# Fitting an antibody to ribosomal silencing factor RsfS

How does an antibody grip a surface that is both greasy and charged? This site on bacterial RsfS mixes aromatic and aliphatic side chains, which favor burial, with carboxylates, which are costly to strip of water.

The target: MTEKLKLIKELLENKKGEDIVVLDVSEFTNIADYFVIATANSSVHAKALADYLTQELKKHGIEPDHIEGLENAHWILIDYLDTIVHIFQKEWREYYDLEWLYGGARRVEV

The starting Fv: VH: QVQLVQSGAEVKKPGASVKVSCKAFGYISRMAYIHWVRQAPGQGLEWVGWILLFDSPLNYAQKFQGRVTMTRDTSISTAYMELSRLRSDDTAVYYCAREILDQGALGIWGQGTMVTVSS VL: DIQMTQSPSSVSASVGDRVTIACRASESVRVFLNWYQQRPGKAPQLLIYAADLLESGVPSRFSGSGSGTDFTLTINSLQPEDFATYYCQQSFGLPFTFGGGTKLEIK

Modelled complex:
Amino acid sequence: MTEKLKLIKELLENKKGEDIVVLDVSEFTNIADYFVIATANSSVHAKALADYLTQELKKHGIEPDHIEGLENAHWILIDYLDTIVHIFQKEWREYYDLEWLYGGARRVEV
Amino acid sequence: QVQLVQSGAEVKKPGASVKVSCKAFGYISRMAYIHWVRQAPGQGLEWVGWILLFDSPLNYAQKFQGRVTMTRDTSISTAYMELSRLRSDDTAVYYCAREILDQGALGIWGQGTMVTVSS
Amino acid sequence: DIQMTQSPSSVSASVGDRVTIACRASESVRVFLNWYQQRPGKAPQLLIYAADLLESGVPSRFSGSGSGTDFTLTINSLQPEDFATYYCQQSFGLPFTFGGGTKLEIK
Repeated sequence: MTEKLKLIKELLENKKGEDIVVLDVSEFTNIADYFVIATANSSVHAKALADYLTQELKKHGIEPDHIEGLENAHWILIDYLDTIVHIFQKEWREYYDLEWLYGGARRVEV
Repeated sequence: QVQLVQSGAEVKKPGASVKVSCKAFGYISRMAYIHWVRQAPGQGLEWVGWILLFDSPLNYAQKFQGRVTMTRDTSISTAYMELSRLRSDDTAVYYCAREILDQGALGIWGQGTMVTVSS
Repeated sequence: DIQMTQSPSSVSASVGDRVTIACRASESVRVFLNWYQQRPGKAPQLLIYAADLLESGVPSRFSGSGSGTDFTLTINSLQPEDFATYYCQQSFGLPFTFGGGTKLEIK
């Protein structure tokens, strides 16, 4: 669990993902235990983050159940079952504001 | 892809309630925002609110606050919209629609459910 | 609430024509503007999102433009299947609001 979250955060940092937040949502929803939320500065950057993350995690035997939003890359959702990775461009991160929507969720330091 | 299938048409009297269902078939995202939109005969489209299909968060248009209740049953991938204290001007086709994860853009629509309120 | 005003309310056109439909918001919605096509008796279908991005499977003869308060849907080289009602919708603020629609009829 913590090793997977740490790896995800490090991979996103390696490719300049911004404002990376890990939320423990396990007490607020049954759709996942964790959200990992990061900001990209463009569609190209968001796609690059998603590609890099998924390729590197595949080397560790971790593959996503589903990926959504790749075409325009305003909000890319990568479903790793117990963990959902959200890569947003800034304006869309502010619009959906998952951090506020799940505002009681504990932020996780990894 | 996802398909949304809604319950059948309803005829109601003023003061009654109606509950419309919207069942998702095929893969649907864990972050599936399901919106409800209605259209009175010969009129335009009016947003009612949204609910997450697999989670608790929701939002209602202020106009419907106090009369609308949105629920879901995650075991059968179904969202519900209930409208109470019906009046004749609630006569409309009620659609459910799923967001495409982009700024409230509604990419997948149910077929619509006609609700007729008449005395 | 953010009011959306479409013009014209209806337009008559021939196959092959270029048609332009305008949508104006009562306050800035930035690029949070979507366009839908609705054929008689059918649910709406998404055409354009984020003001100018084409939904998958939508023909390239459809295009959108604008930001802020003034938006345009353009249909180049009108086809018989394009005769429908078109709606704009802002998703910048709650409640989401739609324009009054533009009915496109065959001349």

Every structure and outcome here is a computed prediction, untested by experiment. Binder residues are marked HC (heavy chain) or LC (light chain), and unmarked residues are the target's. Numbering is sequential along each chain. Each round mutates the incumbent, the best design so far.

## Round 1

Problem: What does HC p.Asp55Ile do in CDR-H2?

Solution: Predicted affinity falls, so the incumbent stays. The aspartate hydrogen-bonds to Thr29 and Tyr102. Isoleucine's side chain cannot, a plausible cause, although its placement is uncertain.

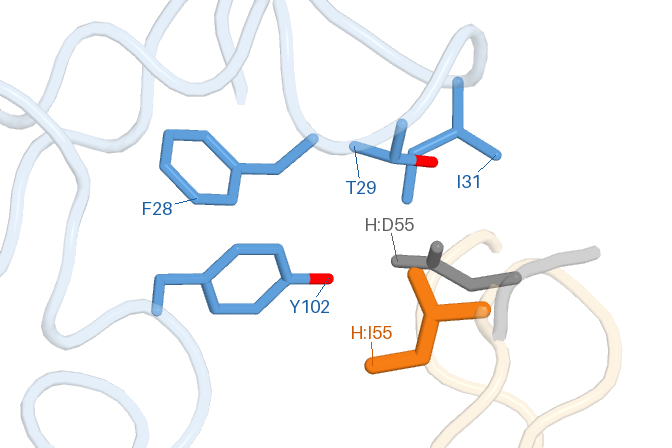
HC p.Asp55Ile, with the old side chain gray, the new orange, and target Phe28, Thr29, Ile31 and Tyr102 blue. The close-ups each come from a single predicted structure, whose polar contacts are dashed; some don't hold up in repeat predictions, and the text doesn't count them.

## Round 2

Problem: How does LC p.Phe96Val fare in CDR-L3?

Solution: Predicted affinity holds level, and the mutation is dropped. The ring only grazes Tyr95, and valine makes no lasting contact, so little changes at the interface.

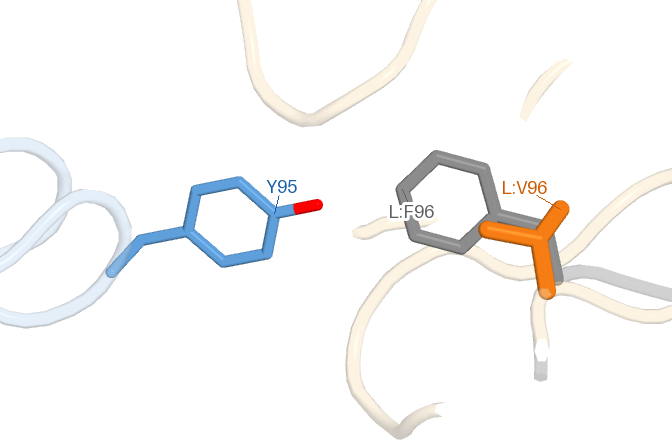
LC p.Phe96Val beside target Tyr95.

## Round 3

Problem: What if acid becomes amide, with HC p.Asp55Asn?

Solution: Predicted affinity falls sharply, and aspartate stays. Asparagine could in principle keep the hydrogen bonds to Thr29 and Tyr102, but it cannot be placed reliably. Its similar size suggests that charge matters here.

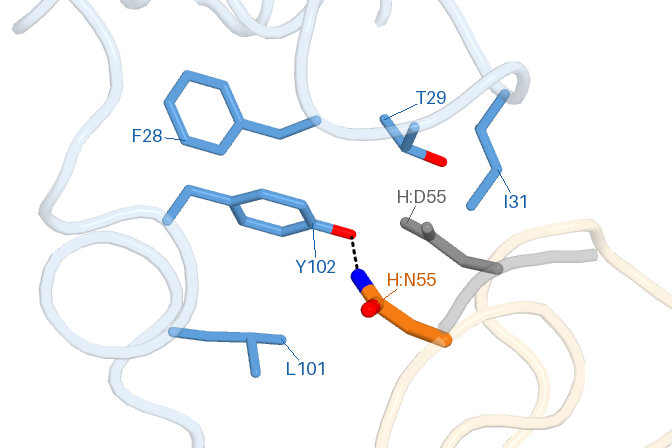
HC p.Asp55Asn near target Thr29, Leu101 and Tyr102.

## Round 4

Problem: And the longer acid, HC p.Asp55Glu?

Solution: With predicted affinity about the same, the incumbent remains. Glutamate preserves the bonds and packing with Thr29 and Tyr102, though HC Pro57 loses touch with Leu101. The carboxylate appears to count more than its reach.

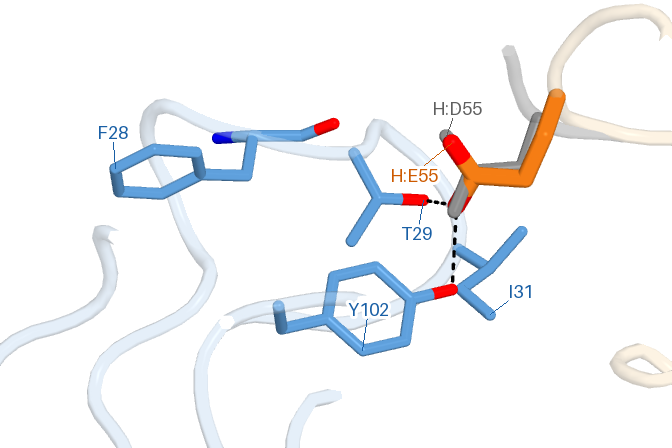
HC p.Asp55Glu with target Thr29 and Tyr102.

## Round 5

Problem: What follows from the framework mutation LC p.Tyr49Ser?

Solution: Predicted affinity hardly moves, and tyrosine is retained. It packs against Asn72 and hydrogen-bonds to it, whereas serine has no stable partner. That contact seems dispensable in this design.

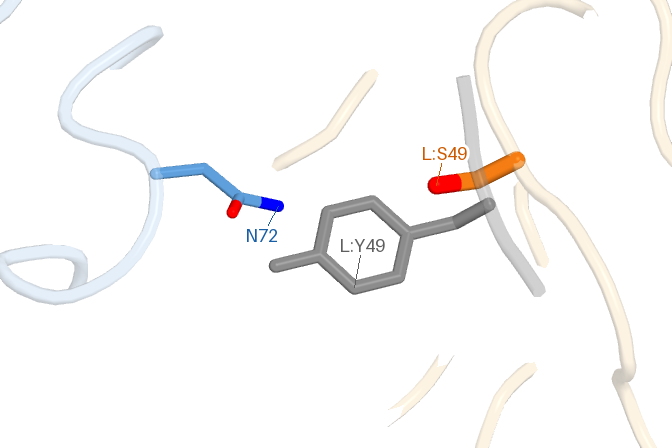
LC p.Tyr49Ser beside target Asn72.

## Round 6

Problem: What does a positive charge, HC p.Gln103Arg, do in CDR-H3?

Solution: Predicted affinity rises greatly, giving a new incumbent. Glutamine lies against Trp92 and bonds through its backbone to Tyr96. Arginine trades these contacts for a salt bridge to Glu71.

Other contacts shift too. HC Trp50 meets Leu101, HC Asp102 meets Gly69, and the HC Leu101 backbone now bonds to Tyr96. Meanwhile HC Met31 leaves Leu98, HC Leu101 leaves Glu68, and HC Asp102 loses a hydrogen bond to His74. The charge pair probably drives the gain, perhaps helped by this rearrangement.

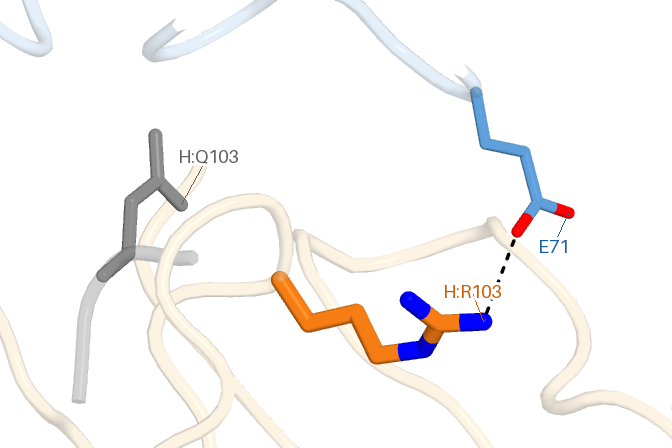
HC p.Gln103Arg near target Glu71, with the old binder overlaid on the new pose.

## Round 7

Problem: How does CDR-H3 take HC p.Glu99Tyr?

Solution: A steep fall in predicted affinity rules it out. Like glutamate, tyrosine bonds to and packs against Tyr96, and it adds a hydrogen bond to Tyr95. Yet despite some new CDR-H1 packing, HC Tyr33 loses Trp75, HC Trp50 loses Leu101 and HC Pro57 loses Tyr102. The ring may be displacing its neighbors.

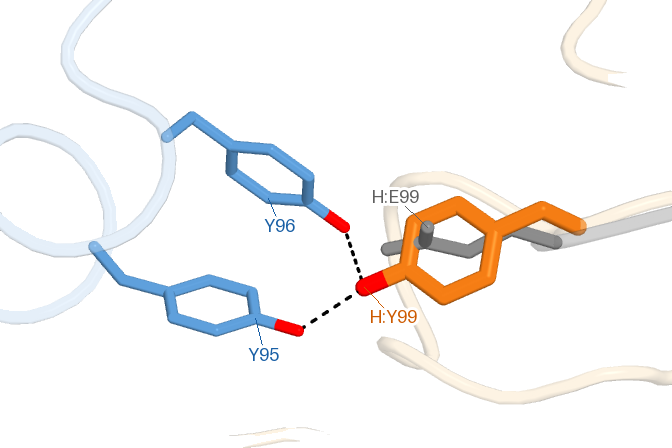
HC p.Glu99Tyr with target Tyr95 and Tyr96.

## Round 8

Problem: What about a ring in CDR-H2, HC p.Asp55Tyr?

Solution: Predicted affinity falls heavily, and the incumbent stands. Tyrosine rests against Thr29, Phe35 and Tyr102, and HC Met31 and HC Phe54 gain contacts, but the aspartate's hydrogen bonds vanish. Added packing apparently cannot replace the acid.

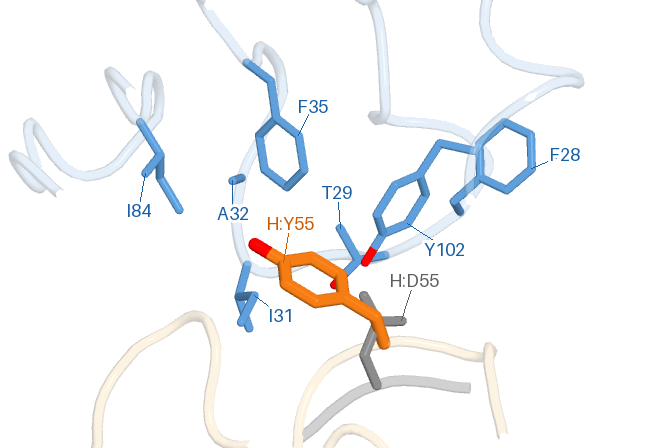
HC p.Asp55Tyr among target Thr29, Phe35 and Tyr102.

## Round 9

Problem: What happens when LC p.Phe96Ala leaves just a methyl group?

Solution: Predicted affinity rises, and alanine is carried forward. The glancing contact with Tyr95 goes and nothing replaces it, so the contacts do not explain why alanine outdoes valine. The two are also tried on different incumbents.

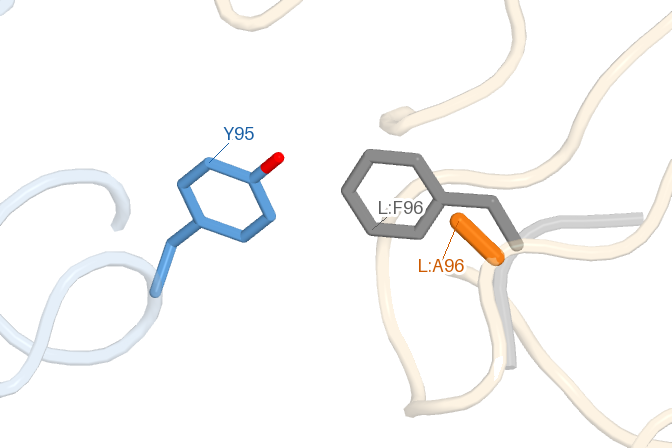
LC p.Phe96Ala beside target Tyr95.

## Round 10

Problem: Does swapping acid for hydrocarbon, HC p.Glu99Leu, matter?

Solution: It does: predicted affinity rises, and leucine joins the incumbent. It gives up the hydrogen bond to Tyr96 but keeps the packing. Leucine plausibly avoids the cost of burying a charge without bringing tyrosine's bulk.

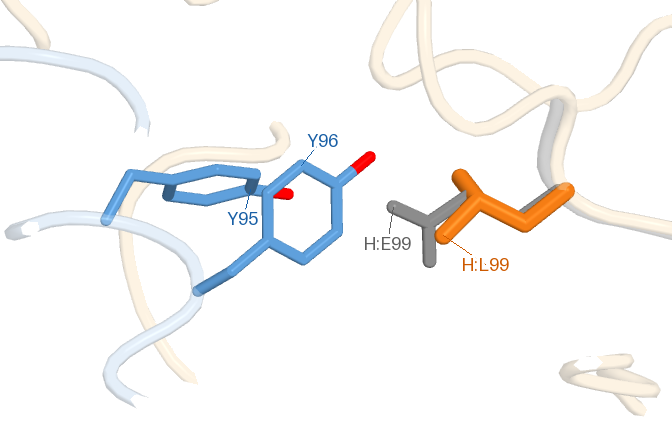
HC p.Glu99Leu with target Tyr95 and Tyr96.

## Round 11

Problem: How does CDR-L1 respond to LC p.Phe32Ile?

Solution: Predicted affinity falls, so phenylalanine stays. Its ring spans Glu91, Trp92 and Tyr95 on a target helix, while isoleucine reaches only Tyr95. The lost coverage is the likely cost.

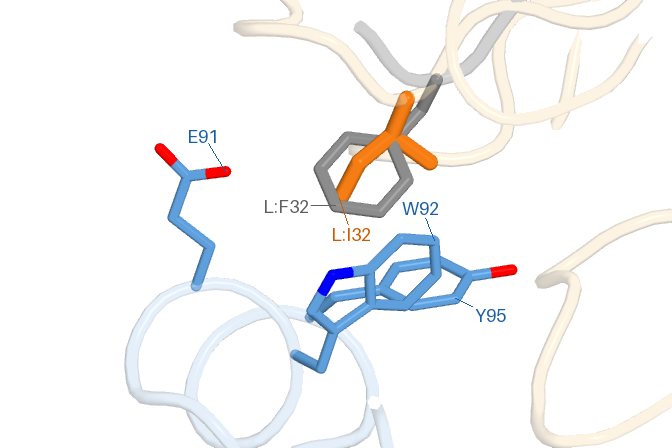
LC p.Phe32Ile facing target Glu91, Trp92 and Tyr95.

## Round 12

Problem: What of LC p.Phe92Leu in CDR-L3?

Solution: Predicted affinity is essentially unchanged, and the incumbent holds. Either side chain merely brushes Tyr95, suggesting a peripheral position.

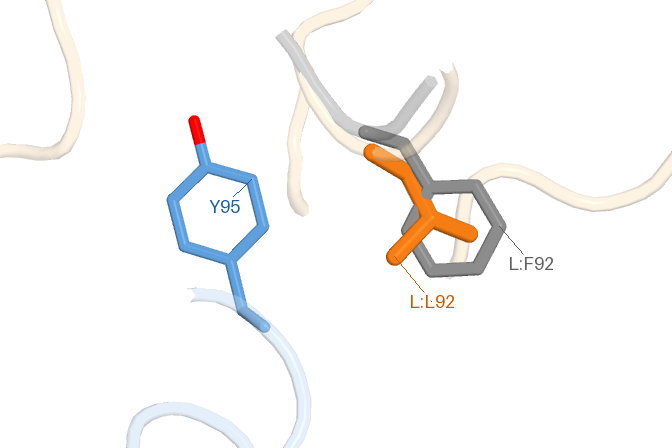
LC p.Phe92Leu beside target Tyr95.

## Round 13

Problem: Where does a larger hydrocarbon, HC p.Leu99Phe, lead?

Solution: To a large fall in predicted affinity, so leucine remains. Phenylalanine touches Tyr95 as well as Tyr96, and HC Leu101 gains packing with Tyr96, but HC Arg30 stops packing against Ile84, and HC Asp55 against Tyr102. As with tyrosine, a ring here seems to disturb the wider fit.

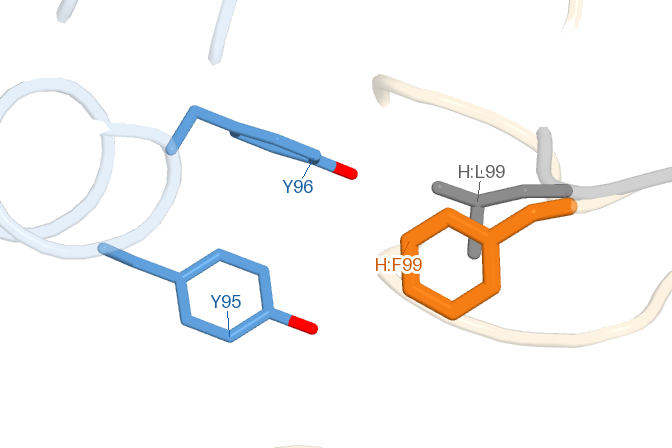
HC p.Leu99Phe with target Tyr95 and Tyr96.

## Round 14

Problem: How does the framework take LC p.Tyr49Leu?

Solution: Predicted affinity falls steeply, and the mutation is discarded. The hydrogen bond to Asn72 gives way to a faint touch, while HC Arg30 loses packing with Asp79, and LC Arg30 with Glu91. Serine sheds the same bond harmlessly, so these wider losses or the changed incumbent may be responsible.

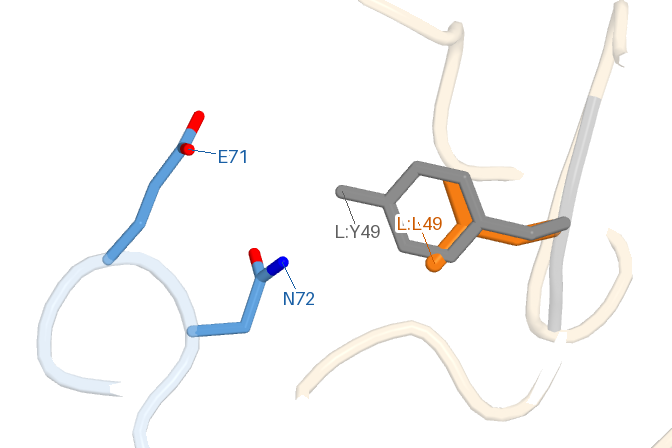
LC p.Tyr49Leu near target Glu71 and Asn72.

## Round 15

Problem: What does HC p.Phe54Leu do in CDR-H2?

Solution: Predicted affinity stays about level, and phenylalanine is kept. Both residues only skim Ile31, and a new hydrogen bond from HC Tyr27 to Glu68 brings no evident benefit.

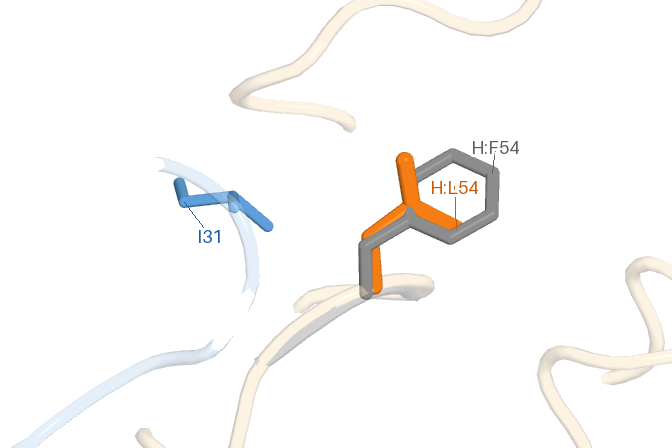
HC p.Phe54Leu beside target Ile31.

## What RsfS asks of a binder

The best design carries HC p.Glu99Leu + HC p.Gln103Arg + LC p.Phe96Ala, and its predicted affinity is far above that of the start.

Its sequence: VH: QVQLVQSGAEVKKPGASVKVSCKAFGYISRMAYIHWVRQAPGQGLEWVGWILLFDSPLNYAQKFQGRVTMTRDTSISTAYMELSRLRSDDTAVYYCARLILDRGALGIWGQGTMVTVSS VL: DIQMTQSPSSVSASVGDRVTIACRASESVRVFLNWYQQRPGKAPQLLIYAADLLESGVPSRFSGSGSGTDFTLTINSLQPEDFATYYCQQSFGLPATFGGGTKLEIK

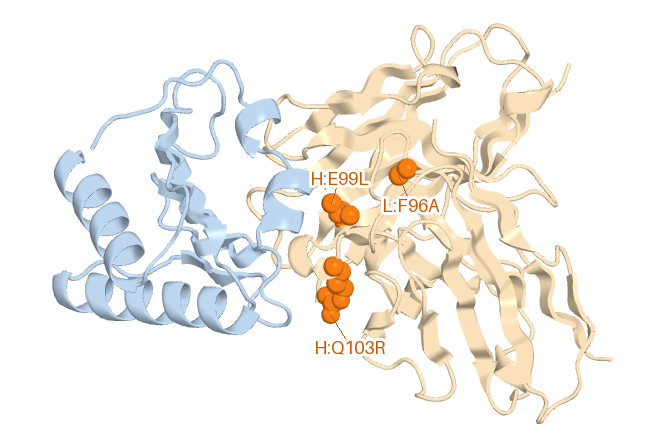
The final complex, with the target pale blue, the binder pale orange and the mutated side chains as orange spheres.

The predictions favor arginines facing the target's acids: HC Arg30 with Asp79, HC Arg98 with Glu68, HC Arg103 with Glu71, and LC Arg30 with Glu91 and Glu94. Of these, only HC Arg103 is tested by mutation. In the modelled interface, HC Met31, HC Tyr33 and HC Leu101 cover Trp75, while HC Asp102 hydrogen-bonds to the loop from Asn72 to His74.

They also favor an acid at HC 55 for Thr29 and Tyr102, leucine at HC 99 against Tyr96, an aromatic ring at LC 32 across the helix, and alanine at LC 96. They disfavor uncharged replacements at HC 55, leucine at LC 49 and rings at HC 99, where extra local contacts come with losses elsewhere.